# A nanobody against a putative endonuclease

The starting design is a nanobody set against a helix and the adjoining tail of a putative endonuclease from Gammaproteobacteria. All structures and binding effects here are predicted by computation, not measured in a laboratory.

Target: MEKEAACQWHLYVIEMANGALYTGITTDVERRLAEHRAGRGAKALRGKGPLQLVYQQAVGDRGEALRLEAGVKRLSAQGKRRWMAERRVKA

Starting nanobody: QVQLVESGGGLVQAGDSLRLSCAASGRLSGLFVMGWFRQAPGKERERVASIIWSDGSTDYADSVKGRFTISRDNAKRTLYLQMNTLKPEDTAVYYCAAIFYTNTRYWGQGTQVTVSS

In silico complex, binder last:
């Protein structure tokens, strides 16, 4: 169960073996990634390994993270990569 | 570890062209974006152009659109910036940057471009 009150929420993006992107939120990216790799995470990621973490950012509270997740999930894979690139290339 | 070495800078006249090169060495696994940045005296560093390494899509600062072209040669591990119709306001140190999916960033030492009127 995710710790809500004591931890900052993060948005993360995982690349699957076929290049597809999965967007999620969690309070602990490292733990959640391990769950996904072990097959105990999202059904969409089962059998899709190797899984590579390709993005994470701190967001804030759960509500903020949910809103950001919803926005990012609407993007195509190329749109997600452009969105991530814009956030990475700031000086 | 990644090392970036810029070259191609120099002193030119307004209206001239220059081509900058950035040679990348080391482990590039996980490379996400490469770009050119510049810093003029007394100003903050600004992004000039960037390229997403996987698909080659590009983006440019408004001030250089139509004049500058970023490109790459994957086999040579080299990033280029073709700078046409140079103006005195393009005078700056130009830096190559490599940005990994992990958000690790590498910078070159920079190459000076000076455009006289």
């Amino acid at each position: 169960m995710e710790k809500e009150a004591a931890c900052q929420w993060h948005l993360y993006v995982i690349e699957m073996a076929n290049g597809a992107l999965y967007t999620g939120i969690t309070t602990d990216v490292e733990r959640r990634l391990a769950e996904h790799r072990a097959g105990r995470g999202a059904k969409a990621l089962r059998g899709k390994g190797p899984l590579q973490l390709v993005y994470q950012q701190a967001v804030g509270d759960r509500g903020e993270a949910l809103r950001l997740e919803a926005g990012v999930k609407r993007l195509s894979a190329q749109g997600k990569r452009r969105w991530m690139a814009e956030r990475r290339v700031k000086a | 570890q990644v090392q970036l070495v810029e070259s191609g800078g120099g002193l030119v006249q307004a209206g001239d062209s220059l081509r900058l090169s950035c040679a990348a060495s080391g482990r590039l696994s996980g490379l996400f974006v490469m770009g050119w940045f510049r810093q003029a005296p007394g100003k903050e560093r600004e992004r000039v152009a960037s390229i997403i390494w996987s698909d080659g899509s590009t983006d440019y600062a408004d001030s250089v659109k139509g004049r500058f072209t970023i490109s790459r040669d994957n086999a040579k591990r080299t990033l280029y910036l073709q700078m046409n119709t140079l103006k005195p306001e393009d005078t700056a140190v130009y830096y190559c940057a490599a940005i990994f999916y992990t958000n690790t960033r590498y910078w070159g030492q920079g190459t000076q471009v000076t455009v006289s009127s």

Numbering is sequential along each chain rather than by antibody convention. The binder's Phe32 and Val33 in CDR1 and Ile52 in CDR2 cover the target helix between Arg81 and Arg88. CDR3 gathers around target Arg88 and reaches Val54 on a strand, while framework residues Phe37 and Arg47 meet the target's tail at Val89.

Each variant mutates the baseline, the best binder so far, and is compared with it.

## The loops over the helix

The first variant changes Ser29 to Tyr and Phe32 to Leu. Ser29 has no lasting contact, whereas Phe32 rests against target Met84, Ala85 and Arg88. The predicted loss is large, and the variant cannot be placed reliably on the target. Leucine may cover that patch less well than a broad, flat ring.

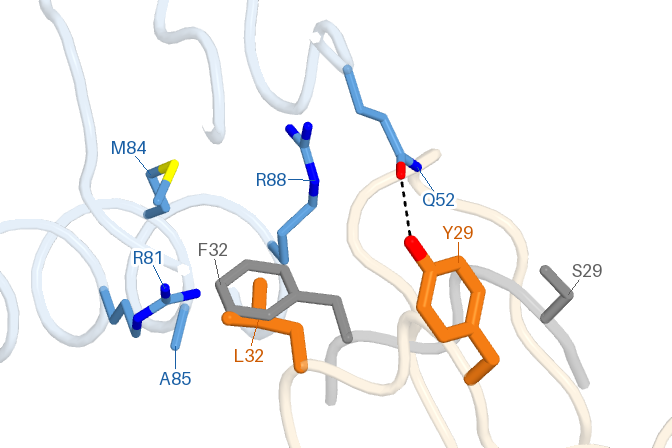
Phe32 to Leu and Ser29 to Tyr near target Gln52, Met84, Ala85 and Arg88, with old side chains gray, new ones orange and target residues blue. In every panel, a dashed line is a polar contact in that particular model; the text follows the consensus of the predictions, so the two can differ.

Next come Phe32 to Thr, Asn103 to Thr and Arg105 to Val. Besides the ring's contacts, these involve hydrogen bonds from Asn103 to target Arg88 and from Arg105 to the backbone of target Arg88 and Lys90. Predicted binding is far weaker, with no dependable pose. Threonine offers little nonpolar surface and valine's side chain cannot hydrogen-bond, so several causes are plausible.

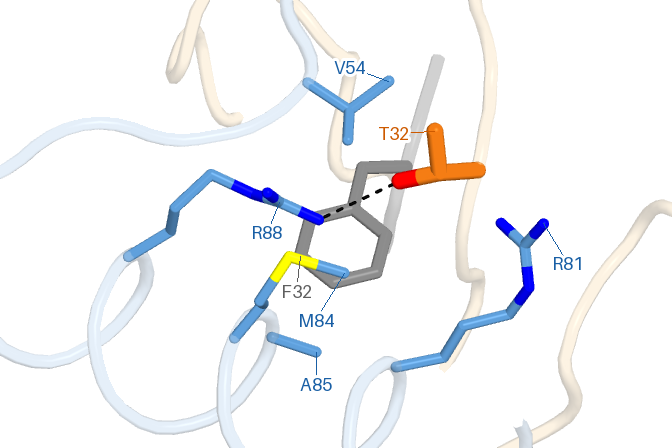
Phe32 to Thr beside target Met84, Ala85 and Arg88.

Ile52 to Phe is paired with Phe100 to Met. Ile52 lies against target Arg81 and Ala85, and Phe100 only grazes target Arg88. A large predicted loss follows, leaving the arrangement uncertain. A rigid ring may fit poorly where isoleucine meets the helix, though the methionine could contribute.

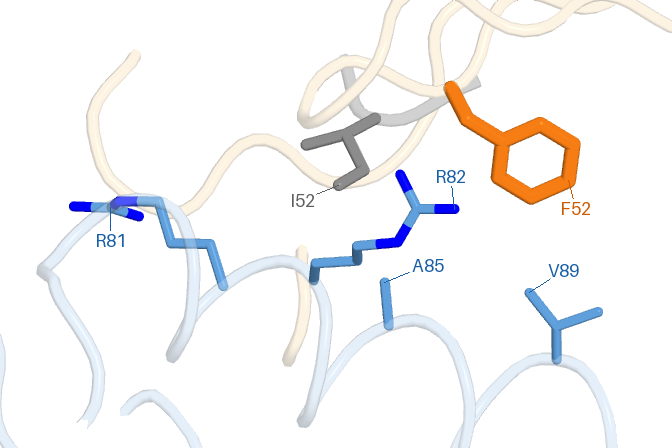
Ile52 to Phe near target Arg81, Arg82, Ala85 and Val89.

Another variant combines Ser29 to Tyr with Ser54 to Tyr. Ser29 is free of steady contacts, and Ser54 just reaches target Arg81. The result is a predicted gain, and this becomes the baseline. Tyr54 settles against target Gly19 and Arg81, while Tyr29 only brushes target Gln52. Added surface at Tyr54 probably helps, since an aromatic ring can lie along an arginine. Elsewhere, Phe37 gains contact with target Lys90, Val33 leaves target Ala85, and Asn103 loses its hydrogen bond.

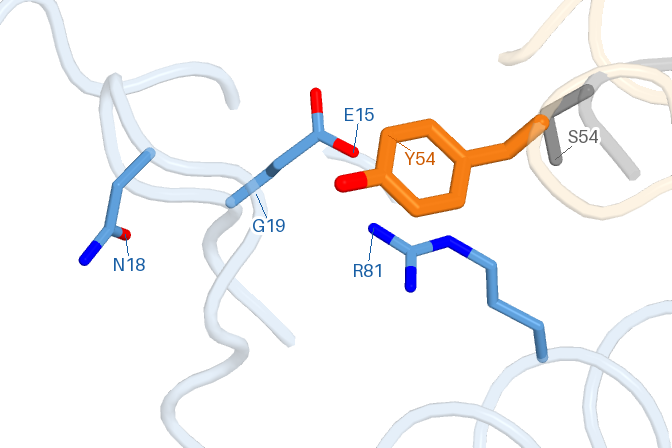
Ser54 to Tyr near target Glu15, Asn18, Gly19 and Arg81.

With both tyrosines in place, the mutations are Gly30 to Tyr, Ile52 to Asn and Ile99 to Tyr. Gly30 skims target Gln52, Ile52 contacts target Arg81, Arg82 and Ala85, and Ile99 meets target Val89. Predicted binding weakens sharply, and no clear pose emerges. Asparagine puts a polar group on a hydrophobic contact, and either new ring might crowd its neighbors.

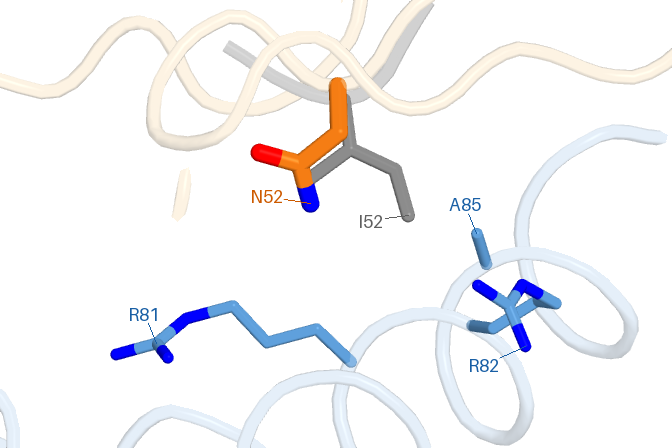
Ile52 to Asn, overlaid on the baseline pose, with target Arg81, Arg82 and Ala85.

Val33 to Leu comes with Tyr101 to Asn. Val33 touches target Val89, and Tyr101 leans on target Val54. This pair brings a large predicted loss and an unresolved placement. Asparagine may be too small and polar to replace the ring, or leucine may be the wrong shape.

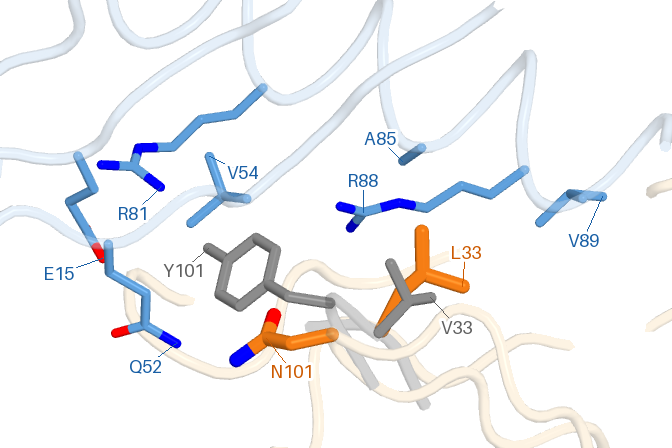
Tyr101 to Asn and Val33 to Leu near target Val54, Ala85, Arg88 and Val89.

## Around the target's Arg82 and Arg88

The next variant carries Ser50 to Asp, Ser57 to Gly and Arg105 to Lys. Ser50 lightly touches target Val89, Ser57 grazes target Gln78 and Arg82, and Arg105 bonds to the backbone of target Arg88 and Lys90. Predicted binding is stronger, so all three enter the baseline. Asp50 forms a salt bridge with target Arg82, and the Gly57 backbone hydrogen-bonds to the same residue. Lys105 keeps the bond to Arg88, though framework contacts with target Lys90 and Ala91 lapse. Engaging Arg82 is a likely benefit, but no mutation is isolated.

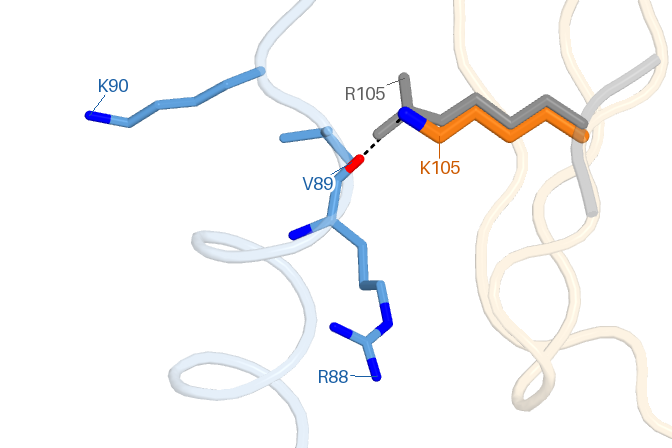
Arg105 to Lys beside target Arg88, Val89 and Lys90.

Now take Asp50 to Asn and Asn103 to Gln. Asp50 holds the salt bridge to target Arg82, and Asn103 lies against target Arg88. The pair yields a predicted gain and is carried forward. Asn50 contacts target Val89, and Gln103 stays on Arg88. Arg82 now pairs with the binder's Asp59 and bonds to the backbone of Thr58 instead of Gly57, while Phe37 regains target Ala91. A neutral residue may sit more comfortably beside Val89 when another acid can serve Arg82, although the longer glutamine could also help.

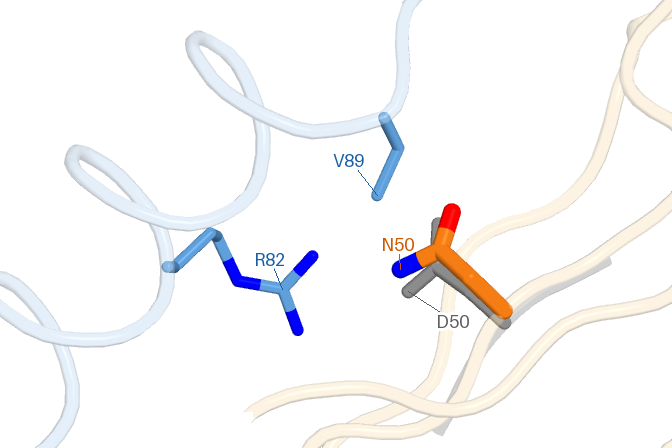
Asp50 to Asn with target Arg82 and Val89.

From this baseline, a variant changes Ile52 to Phe, Asp55 to Ser and Tyr101 to Phe. Ile52 sits on the target helix, Asp55 just reaches target Gln78 and Arg81, and Tyr101 contacts target Val54. Predicted binding is much weaker, without a trustworthy pose. Phe52 again accompanies a loss, suggesting a poor fit, but the missing hydroxyl or charge may matter too.

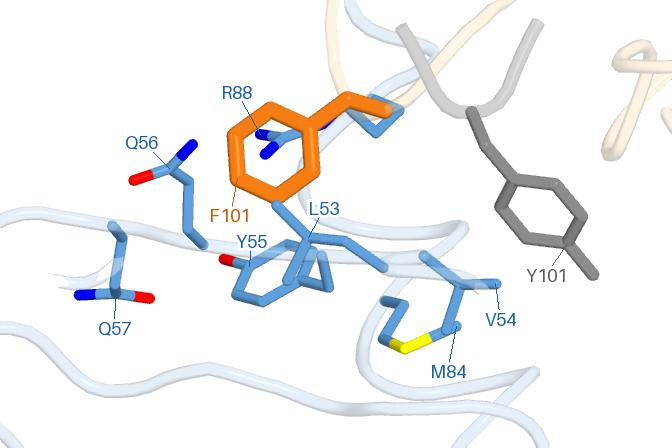
Tyr101 to Phe, overlaid on the baseline pose, near target Val54, Met84 and Arg88.

Consider Phe32 to Leu, Tyr54 to Asp and Gln103 to Lys. Phe32 covers target Met84, Ala85 and Arg88, Tyr54 meets target Gly19 and Arg81, and Gln103 adjoins target Arg88. The predicted loss is severe, and the complex is poorly defined. Two aromatic surfaces disappear and a positive charge arrives beside an arginine, any of which could be costly.

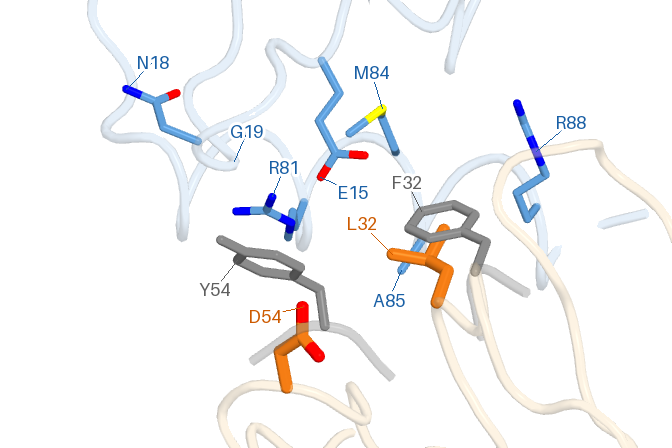
Phe32 to Leu and Tyr54 to Asp near target Gly19, Arg81, Met84, Ala85 and Arg88.

Val33 to Tyr is tried with Thr58 to Tyr. Val33 now touches both target Ala85 and Val89, and Thr58 bonds to target Arg82 through its backbone. Predicted binding falls steeply, with no settled pose. A backbone bond needs no particular side chain, so crowding at position 33 is the more natural suspect.

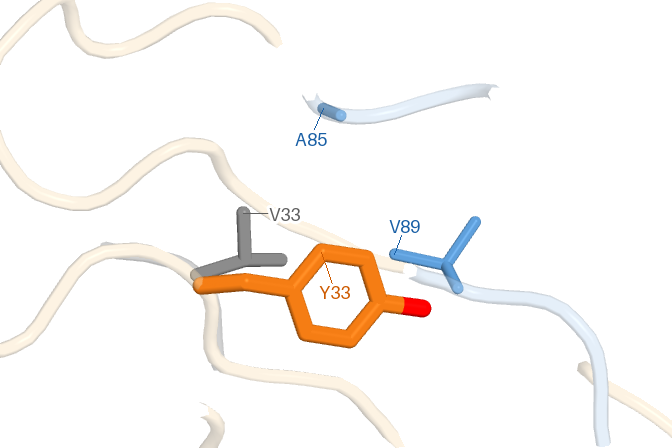
Val33 to Tyr, overlaid on the baseline pose, with target Ala85 and Val89.

The following variant has Val33 to Ala and Gln103 to Glu, at the contacts with target Ala85 and Val89 and with target Arg88, respectively. Here the predicted loss is large and the binding geometry uncertain. Alanine may leave a gap, and any attraction between glutamate and arginine fails to rescue the pair.

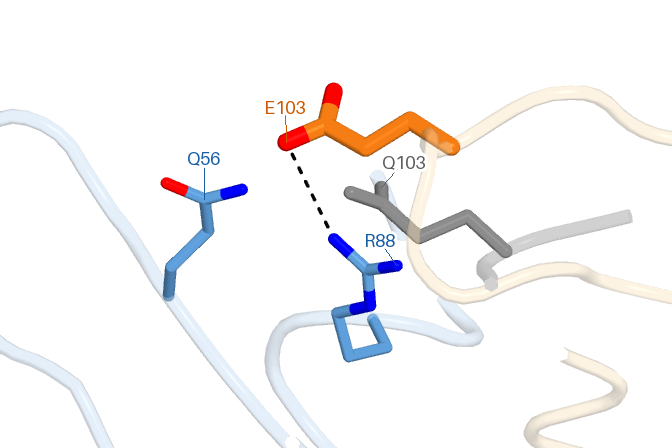
Gln103 to Glu near target Gln56 and Arg88.

Thr58 to Trp and Gln103 to His alter the residues that meet target Arg82 and Arg88, respectively. Predicted binding is weaker, though less drastically. Trp58 keeps the backbone bond, and His103 hydrogen-bonds to Arg88, as do the backbones of Phe100 and Tyr101. However, the Asp59 salt bridge and the bond from Lys105 to the target Lys90 backbone vanish. These losses may outweigh the new bonds, but the contacts do not settle it.

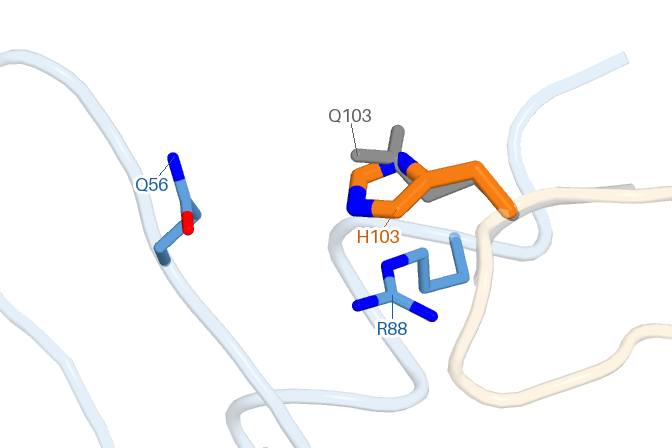
Gln103 to His near target Gln56 and Arg88.

## The rim near the target's strands

Next are Tyr29 to Trp, Ile52 to Leu and Tyr101 to Ser. Tyr29 brushes target Gln52, the binder's Ile52 lies on the helix, and Tyr101 rests on target Val54. The variant shows a large predicted loss and cannot be positioned with confidence. Serine removes most of the surface facing Val54, and leucine's different branching might disturb the helix contact.

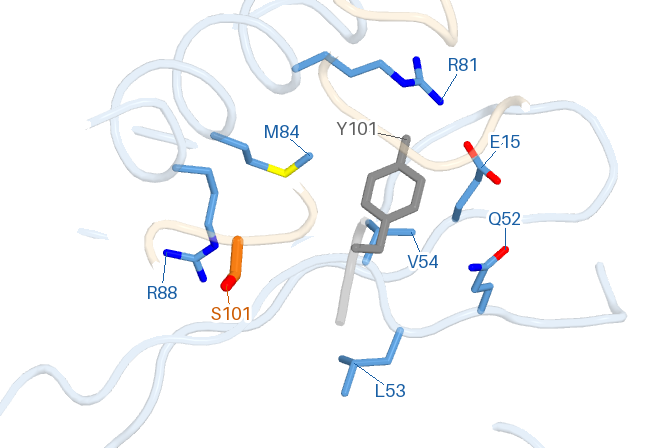
Tyr101 to Ser, overlaid on the baseline pose, near target Val54, Met84 and Arg88.

Tyr29 to Ser, a reversion, is combined with Gly30 to Gln. Both old residues only skim target Gln52. Predicted binding is essentially unchanged, and the baseline stays. Gln30 hydrogen-bonds to target Gln52 and Ser29 makes no lasting contact, while Thr58 and Asp59 release target Arg82. These effects may cancel. The result also suggests that Tyr54 mattered more than Tyr29 in their joint gain.

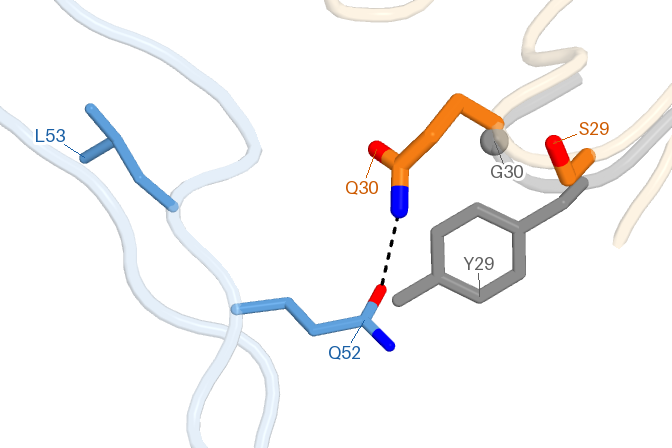
Gly30 to Gln and Tyr29 to Ser near target Gln52 and Leu53.

Gly30 to Val is joined by Tyr54 to Met and Asp59 to Asn. Gly30 grazes target Gln52, Tyr54 contacts target Gly19 and Arg81, and Asp59 pairs with target Arg82. Predicted binding is far weaker, and the pose is unreliable. Losing the ring and the charge together could explain this, as could a branched residue straining CDR1.

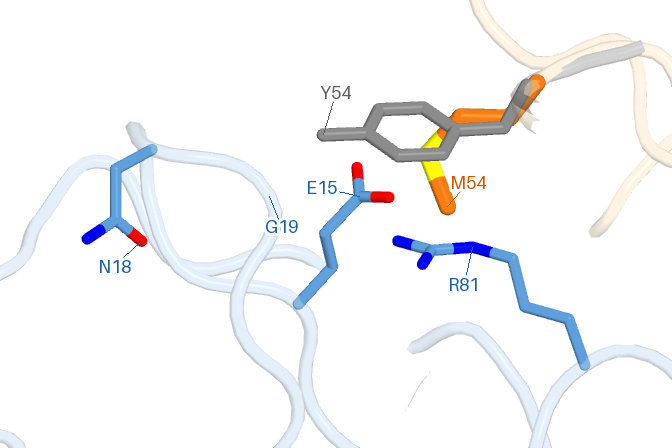
Tyr54 to Met, overlaid on the baseline pose, near target Glu15, Asn18, Gly19 and Arg81.

## What the target asks of a binder

The best design carries Tyr29, Asn50, Tyr54, Gly57, Gln103 and Lys105. Its predicted binding is far stronger than the starting design's, and its interface is modelled with confidence.

Final nanobody: QVQLVESGGGLVQAGDSLRLSCAASGRLYGLFVMGWFRQAPGKERERVANIIWYDGGTDYADSVKGRFTISRDNAKRTLYLQMNTLKPEDTAVYYCAAIFYTQTKYWGQGTQVTVSS

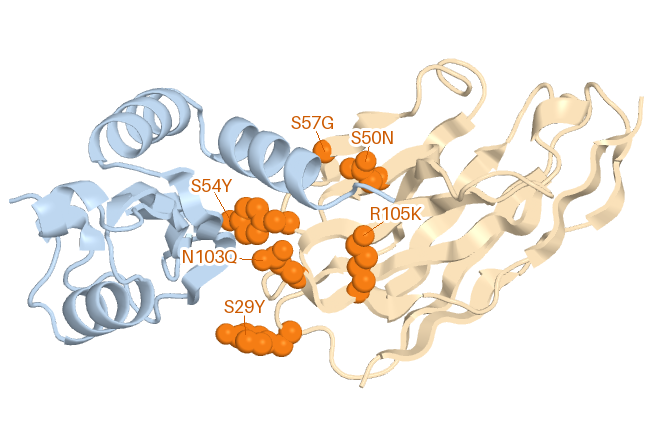
The final complex, with the target pale blue, the binder pale orange and side chains that differ from the start as orange spheres.

The predictions favor a closely fitted hydrophobic center: aromatic Phe32 over target Met84, Ala85 and Arg88, with branched Val33, Ile52 and Ile99 along the helix and target Val89. They also favor tyrosines on either side, Tyr54 against target Gly19 and Arg81 and Tyr101 against target Val54.

Among polar contacts, the favored arrangement has neutral Asn50 by target Val89, the Thr58 backbone and acidic Asp59 at target Arg82, neutral Gln103 by target Arg88, and Lys105 donating a hydrogen bond to the tail's backbone. Positions 29 and 30 appear more tolerant.

The predictions argue against resizing the central side chains, removing the aromatic rings or placing a charge at position 103, and extra hydrogen bonds do not guarantee a predicted gain. Because every variant combines mutations, these preferences remain inferences about each position.